User: The target is the bacterial beta sliding clamp: MKIQGDYFEMVFPRPDYEFPDYRRILPTSFKTILEVNREELLETVNRSLGADKVRLTREDGVLSITGKIGEGNFTHKVNVAGEGEMKATYNPKFLRDALIAMDSELVTIGFVETNSPLQMTPEDGEGEKYLVMPIRDI

The starting minibinder is: DESDFSYLEELKGMLRWAAENGENAEEAARALARIEELEAEGREVDFAIRFRVNDNGEVVITIRFPPR

Structure prediction before any mutation:
């Protein structure tokens, strides 16, 4: 039995005309595409799990993860390749869950805008997409 | 700024359809109930979704919500 209340799985045998178009949730294009080492990002996210939310900002080849635990602020950094700026807020547990679910060396991060889902895909997992909804809090 | 588009409402629509039809009805109904629970608590309903296609060509959708 799956963990109730937190995790739900559905299997759809033929995603043709009889089934809701889940593709409306999927981003169709990205303004920012980054590539990052999966284990390095996961380690950085794990150090951030004490916060309820984290802000991800990309500048100058560095992805910064910023958050708050109690009255203390933290910033952790990881190197990324790719193009584009990024600034949005996420639940770090969802970022962790996506990275744990992958087995690839590299992860591609697709970003559209602050209020749109973040897409993460493993480098070798065609067709697999992990979307994390942003938190709209500042 | 797709002013009227809501990712949560799109997810709820998919879940309502699944709750009325087919093999996923119980799971979809439980997911809807979790969303309604979060809404009743006044919490922002953040979530994550995984999409993949398995070896049989079936679409597998996994949804995570904040823990209770």
């Amino acid at each position: 039995m799956k963990i109730q209340g937190d995790y739900f799985e559905m299997v759809f045998p033929r995603p043709d005309y009889e089934f809701p178009d889940y593709r409306r949730i999927l981003p169709t294009s990205f303004k920012t595409i980054l590539e990052v080492n999966r284990e390095e990002l996961l380690e950085t996210v794990n150090r951030s799990l004490g916060a309820d939310k984290v802000r991800l900002t990309r500048e100058d080849g560095v992805l910064s993860i910023t958050g708050k635990i109690g009255e203390g602020n933290f910033t952790h950094k990881v190197n990324v390749a790719g193009e584009g700026e990024m600034k949005a807020t996420y639940n770090p547990k969802f970022l962790r869950d996506a990275l744990i679910a992958m087995d690839s060396e590299l992860v591609t991060i697709g970003f559209v805008e602050t209020n749109s889902p973040l897409q993460m895909t493993p480098e070798d997992g065609e067709g697999e997409k992990y979307l994390v909804m942003p938190i709209r809090d500042i | 700024d797709e002013s009227d588009f809501s990712y949560l409402e799109e997810l709820k629509g998919m879940l309502r359809w699944a709750a009325e039809n087919g093999e996923n009805a119980e799971e979809a109904a439980r997911a809807l109930a979790r969303i309604e629970e979060l809404e009743a608590e006044g919490r922002e309903v953040d979530f994550a979704i995984r999409f993949r296609v398995n070896d049989n060509g079936e679409v597998v959708i996994t949804i995570r919500f904040p823990p209770r």

All structures and binding effects here are computed, not measured. What do Asp46Thr and Ile63Leu do to the binder's affinity?

Model: They raise predicted affinity. Binder residue 46 trades target Asn91 and Phe94 for Ile135, which may suit threonine's methyl group, while Leu63 keeps the backbone hydrogen bond to target Phe8. Neither substitution earns credit alone. Both enter the working design, which each round builds on and which changes only upon improvement.

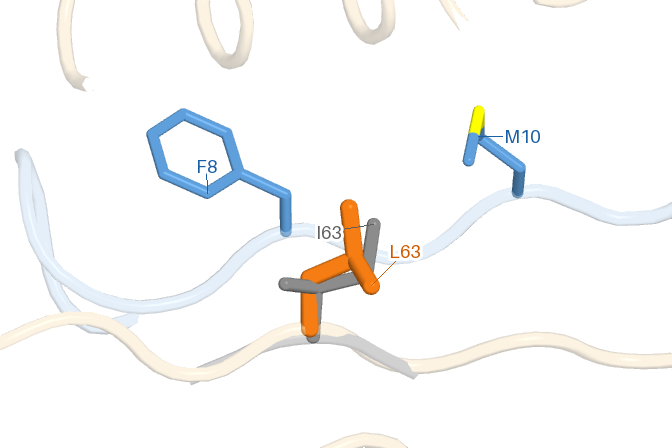
Ile63Leu, with the old side chain gray, the new orange, and target Phe8 and Met10 blue. These views use one predicted model apiece and draw its polar contacts as dashes; only those that persist from model to model count as bonds in the text.

User: Would one anticipate weaker binding with Tyr7Leu and Ala31Asp?

Model: Yes, much weaker binding is predicted. Binder Leu7 still touches target Ile25 and Pro117 but loses Met133. Binder Asp31 only grazes target Phe8, where alanine packed, and its charge probably suits that ring poorly.

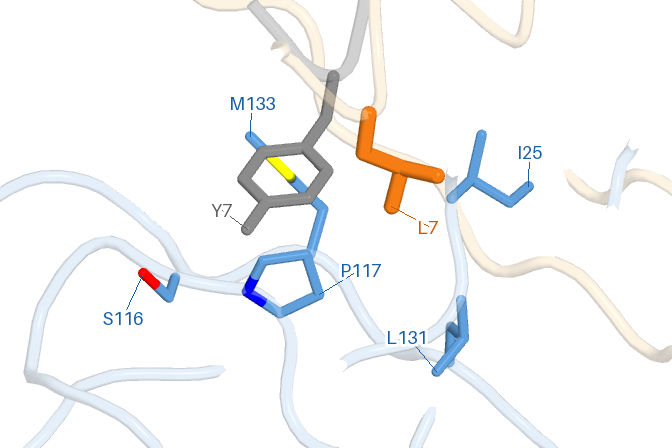
Tyr7Leu beside target Ile25, Pro117 and Met133.

User: Evaluate the effect of Val59Ile and Pro67Tyr.

Model: Predicted affinity decreases. Binder Ile59 retains valine's contacts with target Phe12 and Tyr22, and Tyr67 rests against target Asp6, which proline hardly reached. These contacts don't explain the decline.

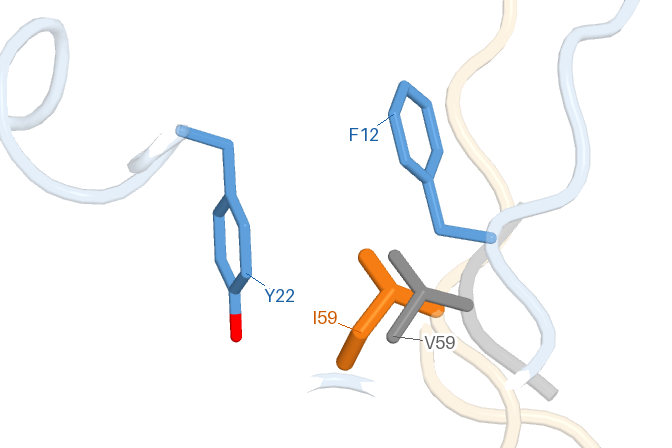
Val59Ile beside target Phe12 and Tyr22.

User: Do Leu63Glu and Phe65Val enhance binding?

Model: No, they sharply reduce predicted binding. The binder shifts: Glu63 meets target Met1 instead of pairing with Phe8, and Val65 loses target Asp6 and Phe8. The end of the binder's second strand appears to come unpaired.

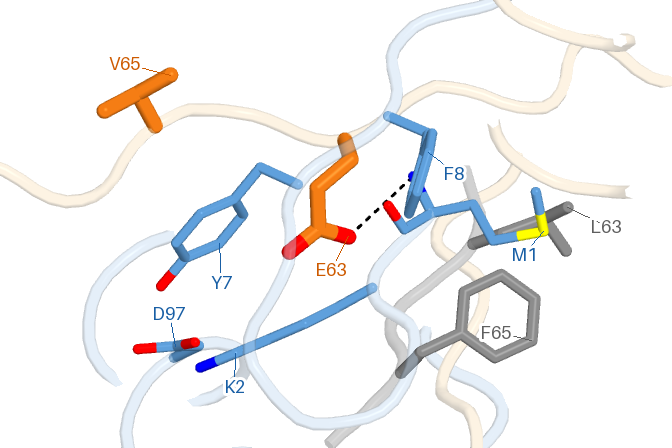
Leu63Glu and Phe65Val near target Met1 and Phe8, with the old binder overlaid on the new pose.

User: What do Glu2Arg and Ala48Leu do to affinity?

Model: They raise predicted affinity, and both join the working design. On the binder's first strand, Leu48 keeps target Phe94 and exchanges Val132 for Asp97 and Tyr130, plausibly filling more space between the rings. Binder residue 2 has no lasting contact before or after, though it may contribute.

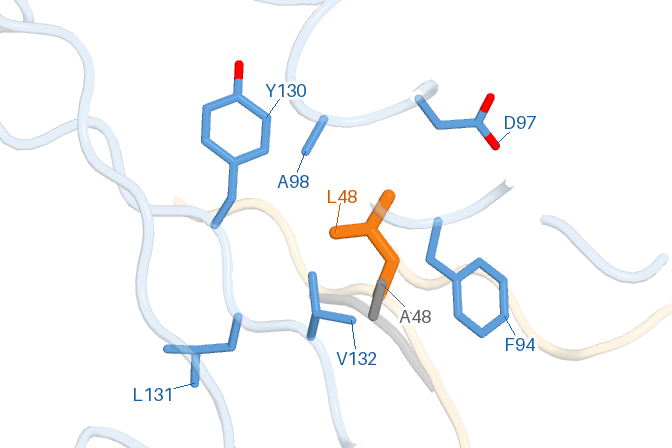
Ala48Leu among target Phe94, Asp97 and Tyr130.

User: Would Ser3His with Thr46Tyr bind less well than the working design?

Model: Yes, weaker binding is expected. Binder His3 forfeits serine's hydrogen bonds to target Glu113 and Ser116. Binder Tyr46 adds target Asn91, Phe94 and Met133 to its Ile135 contact, but the wider packing apparently doesn't compensate.

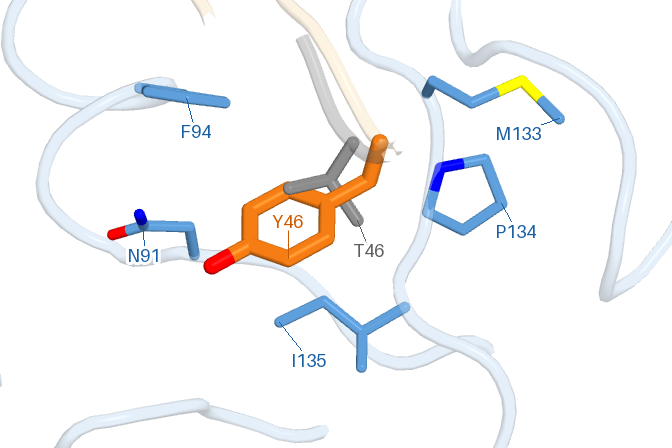
Thr46Tyr among target Asn91, Phe94, Met133 and Ile135.

User: Evaluate Asp4Asn with Arg30Lys.

Model: No discernible effect on affinity is predicted, so neither is kept. Binder Asn4 loses its contacts, including a salt bridge to target Arg136 that therefore seems dispensable. Binder Lys30 lies against target Phe8 as arginine did.

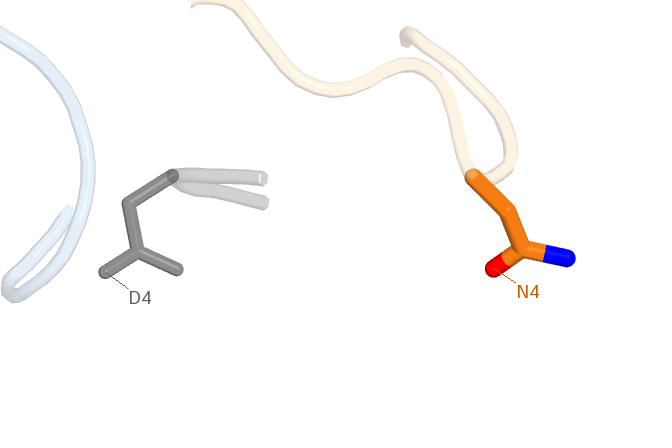
Asp4Asn, with the old binder overlaid on the new pose and no target residue close enough to draw.

User: Do Trp17Ala and Phe47Tyr enhance binding?

Model: Yes, predicted binding improves, and both are carried forward. In the binder's first helix, the small Ala17 touches target Pro20, whereas tryptophan touched Phe19. Binder Tyr47 preserves the packing and backbone bond with target Met133. The contacts leave the gain unexplained.

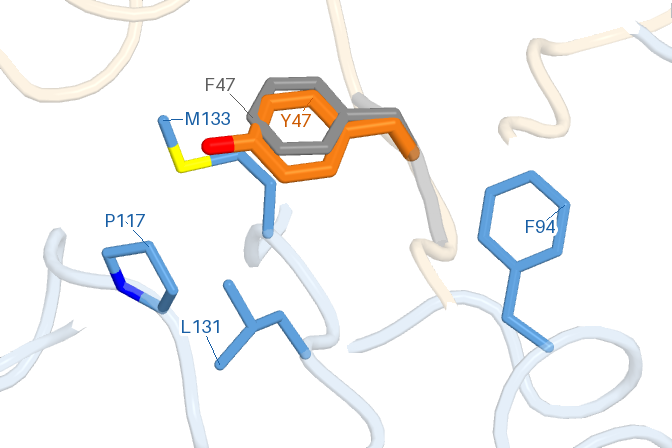
Phe47Tyr near target Pro117, Leu131 and Met133.

User: What do Met14Tyr and Ile49Leu do to affinity?

Model: Nothing meaningful; predicted affinity holds steady. Binder Tyr14 leaves target Met10, keeps Tyr22 and spreads across Phe12, Pro20, Asp21 and Ile25. Binder Leu49 adds packing against target Leu131. However, binder Phe51 and Ile61 lose contacts, perhaps offsetting these additions.

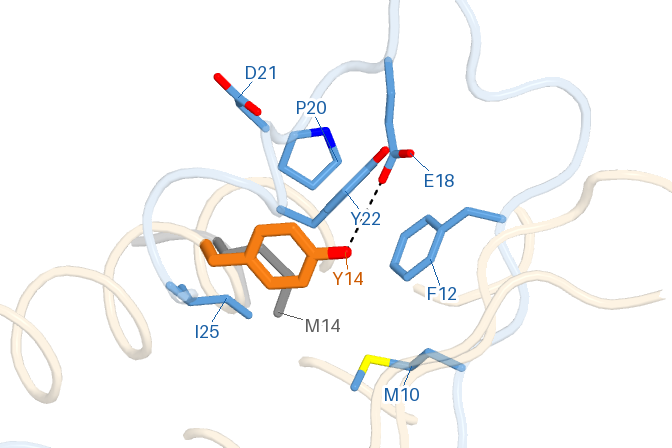
Met14Tyr among target Phe12, Pro20, Tyr22 and Ile25.

User: Would one anticipate weaker binding with Tyr47Lys and Ile49Thr?

Model: Yes, a large loss is predicted. The backbone bonds to target Met133 and Leu131 persist, as does packing against Met133, so the contacts reveal little. Placing a charge and a polar group beside this greasy surface may be costly.

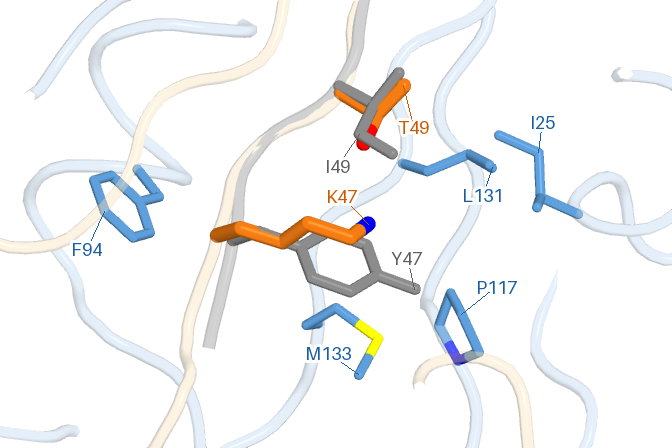
Tyr47Lys and Ile49Thr near target Ile25, Leu131 and Met133.

User: Evaluate the effect of Glu27Asn and Phe51Leu.

Model: Modelled affinity is essentially unchanged. Binder Asn27 sheds its packing but still hydrogen-bonds to the backbone of target Glu9. Binder Leu51 loses target Ile25 and Leu131 but keeps Tyr22, Leu26 and the Lys129 backbone bond. Binder Ile49 picks up both lost partners, possibly compensating.

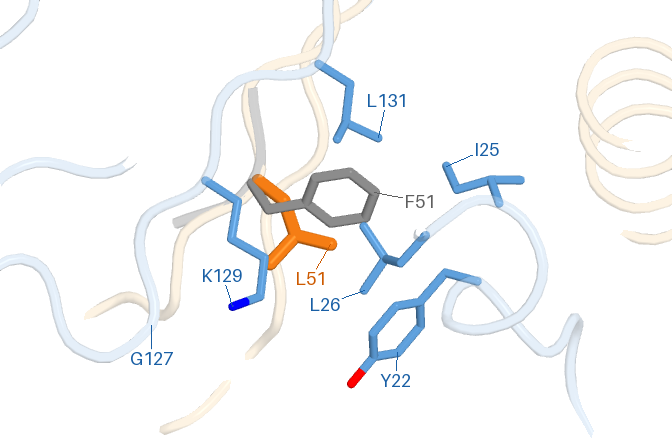
Phe51Leu among target Tyr22, Ile25, Leu26 and Leu131.

User: Do Tyr7Phe and Tyr47His enhance binding?

Model: No, they reduce predicted binding. Without its hydroxyl, binder residue 7 keeps target Ser116 and Pro117 but loses Ile25 and Pro27. Binder His47 still engages target Met133, with a smaller, more polar ring. Either change could be responsible.

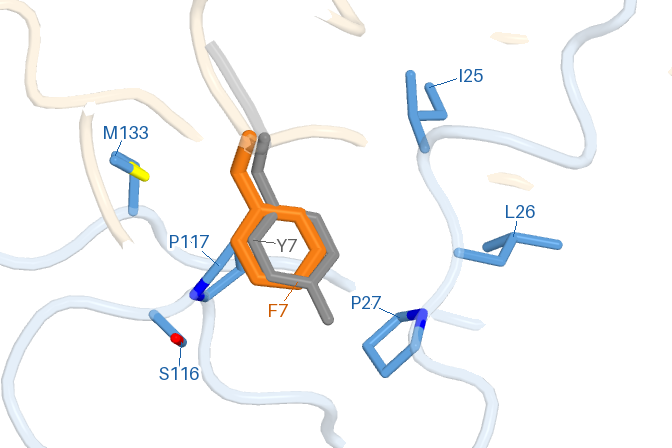
Tyr7Phe near target Ile25, Pro27, Ser116 and Pro117.

User: What do Arg30Phe and Leu63Thr do to affinity?

Model: Computed affinity stays about level. Binder Phe30 keeps target Phe8 and adds Ile3, while binder Glu27 loses contacts. Binder Thr63 maintains the backbone bond to target Phe8, which evidently doesn't require leucine.

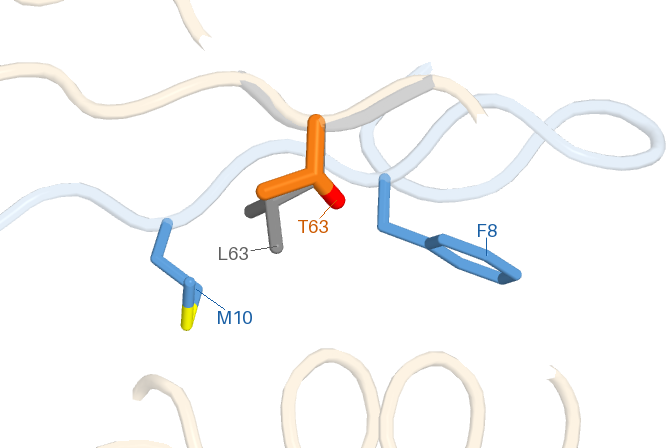
Leu63Thr beside target Phe8 and Met10.

User: Would Glu44Asp with Arg50Met bind less well than the working design?

Model: No, comparable binding is expected. The binder's shorter Asp44 loses target Ile135 but holds Arg136. Binder Met50 gives up the salt bridge to target Glu128 and the hydrogen bond to Tyr130, yet still lies against that ring, which may be enough.

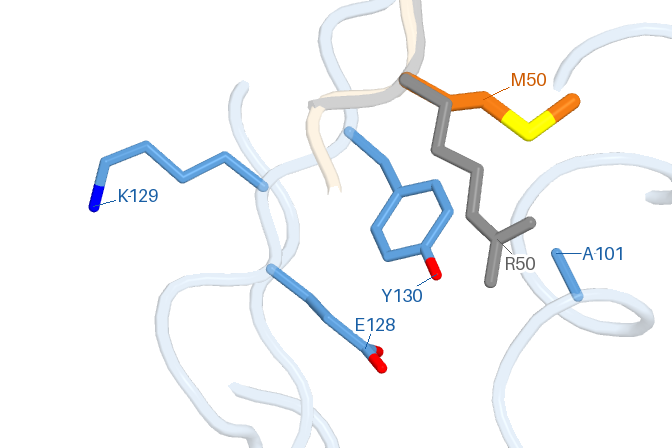
Arg50Met beside target Glu128 and Tyr130.

User: Evaluate Glu10Trp with Phe65Asp.

Model: Predicted affinity falls steeply, and the binder shifts. Its Trp10 abandons the salt bridge to target Arg24 for Asp21, Tyr22 and Ile25. Binder Asp65 keeps the backbone bond to target Asp6 but loses Phe8, replacing aromatic packing with possible repulsion between acids.

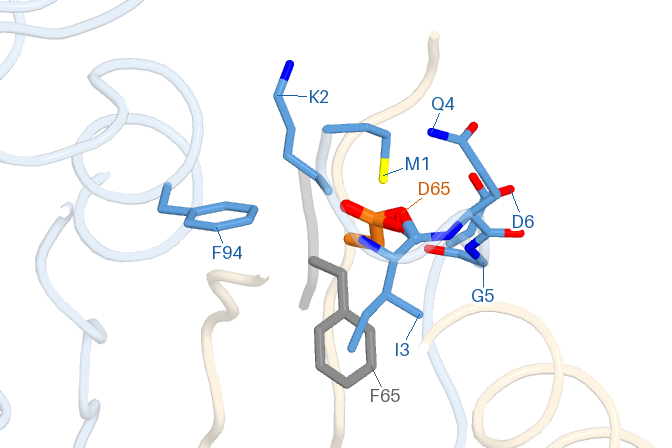
Phe65Asp near target Gly5 and Asp6, with the old binder overlaid on the new pose.

User: Do Val45Asp and Leu48Asp enhance binding?

Model: No, predicted binding is far weaker, and the binder cannot be placed reliably, so its new contacts are unknown. Its Val45 only brushed target Met133, but Leu48 sat against target Phe94, Asp97 and Tyr130. An acid there would plausibly lose packing and repel Asp97.

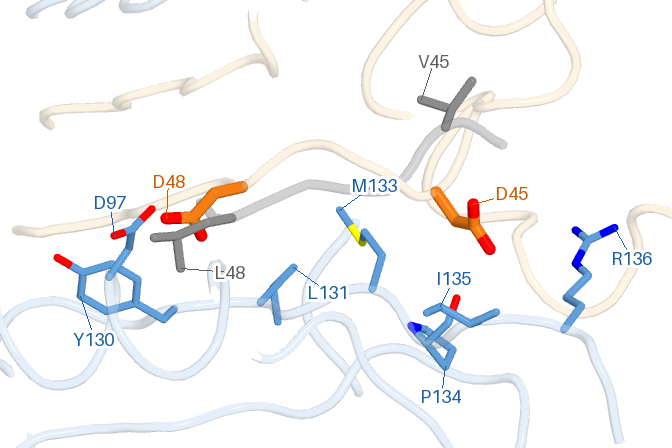
Leu48Asp and Val45Asp with target Asp97, Tyr130 and Met133.

User: What do Leu8Phe and Arg50Phe do to affinity?

Model: They lower predicted affinity. Binder residue 8 scarcely reaches target Met133 either way. Binder Phe50 touches target Glu128 and Tyr130 without arginine's polar bonds. The methionine round lost those too without penalty, so ring bulk at either position is a likelier cause.

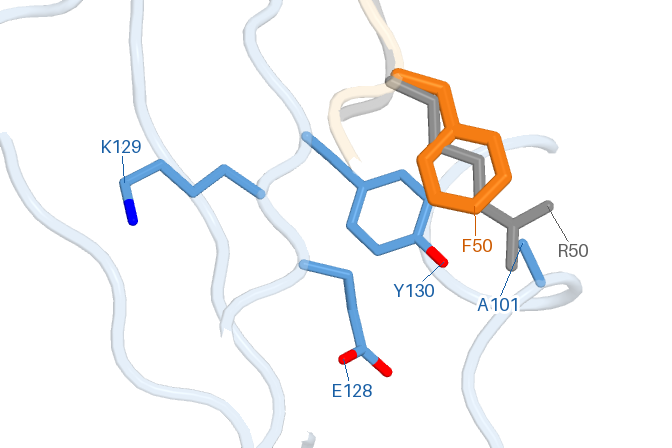
Arg50Phe beside target Glu128 and Tyr130.

User: Which design is best overall?

Model: The working design carrying Glu2Arg, Trp17Ala, Asp46Thr, Phe47Tyr, Ala48Leu and Ile63Leu, which is predicted to bind far better than the start: DRSDFSYLEELKGMLRAAAENGENAEEAARALARIEELEAEGREVTYLIRFRVNDNGEVVITLRFPPR

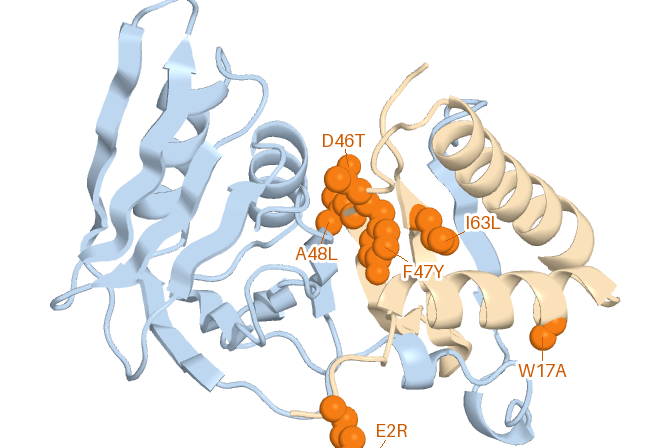
The final complex, with the target pale blue, the binder pale orange and the changed side chains as orange spheres.

User: What does this target want from a binder?

Model: The predictions favor two strands paired through the backbone: binder residues 47, 49 and 51 with target Met133, Leu131 and Lys129, and binder residues 59, 61, 63 and 65 with target Phe12, Met10, Phe8 and Asp6.

Side-chain preferences are inferences, since substitutions came in pairs. On the binder, the predictions favor tyrosine at 7 and 47, leucine at 48, hydrophobic residues at 49 and 51, phenylalanine at 65 against target Phe8, and small residues at 17 and 46. Position 50 accepts a flexible arginine or methionine along target Tyr130.

They disfavor charge at binder positions 31, 47, 48, 63 and 65, and possibly bulky rings at 10, 46 and 50. Extra contacts alone don't ensure stronger predicted binding, so preserve the strand pairing and the nonpolar packing around it.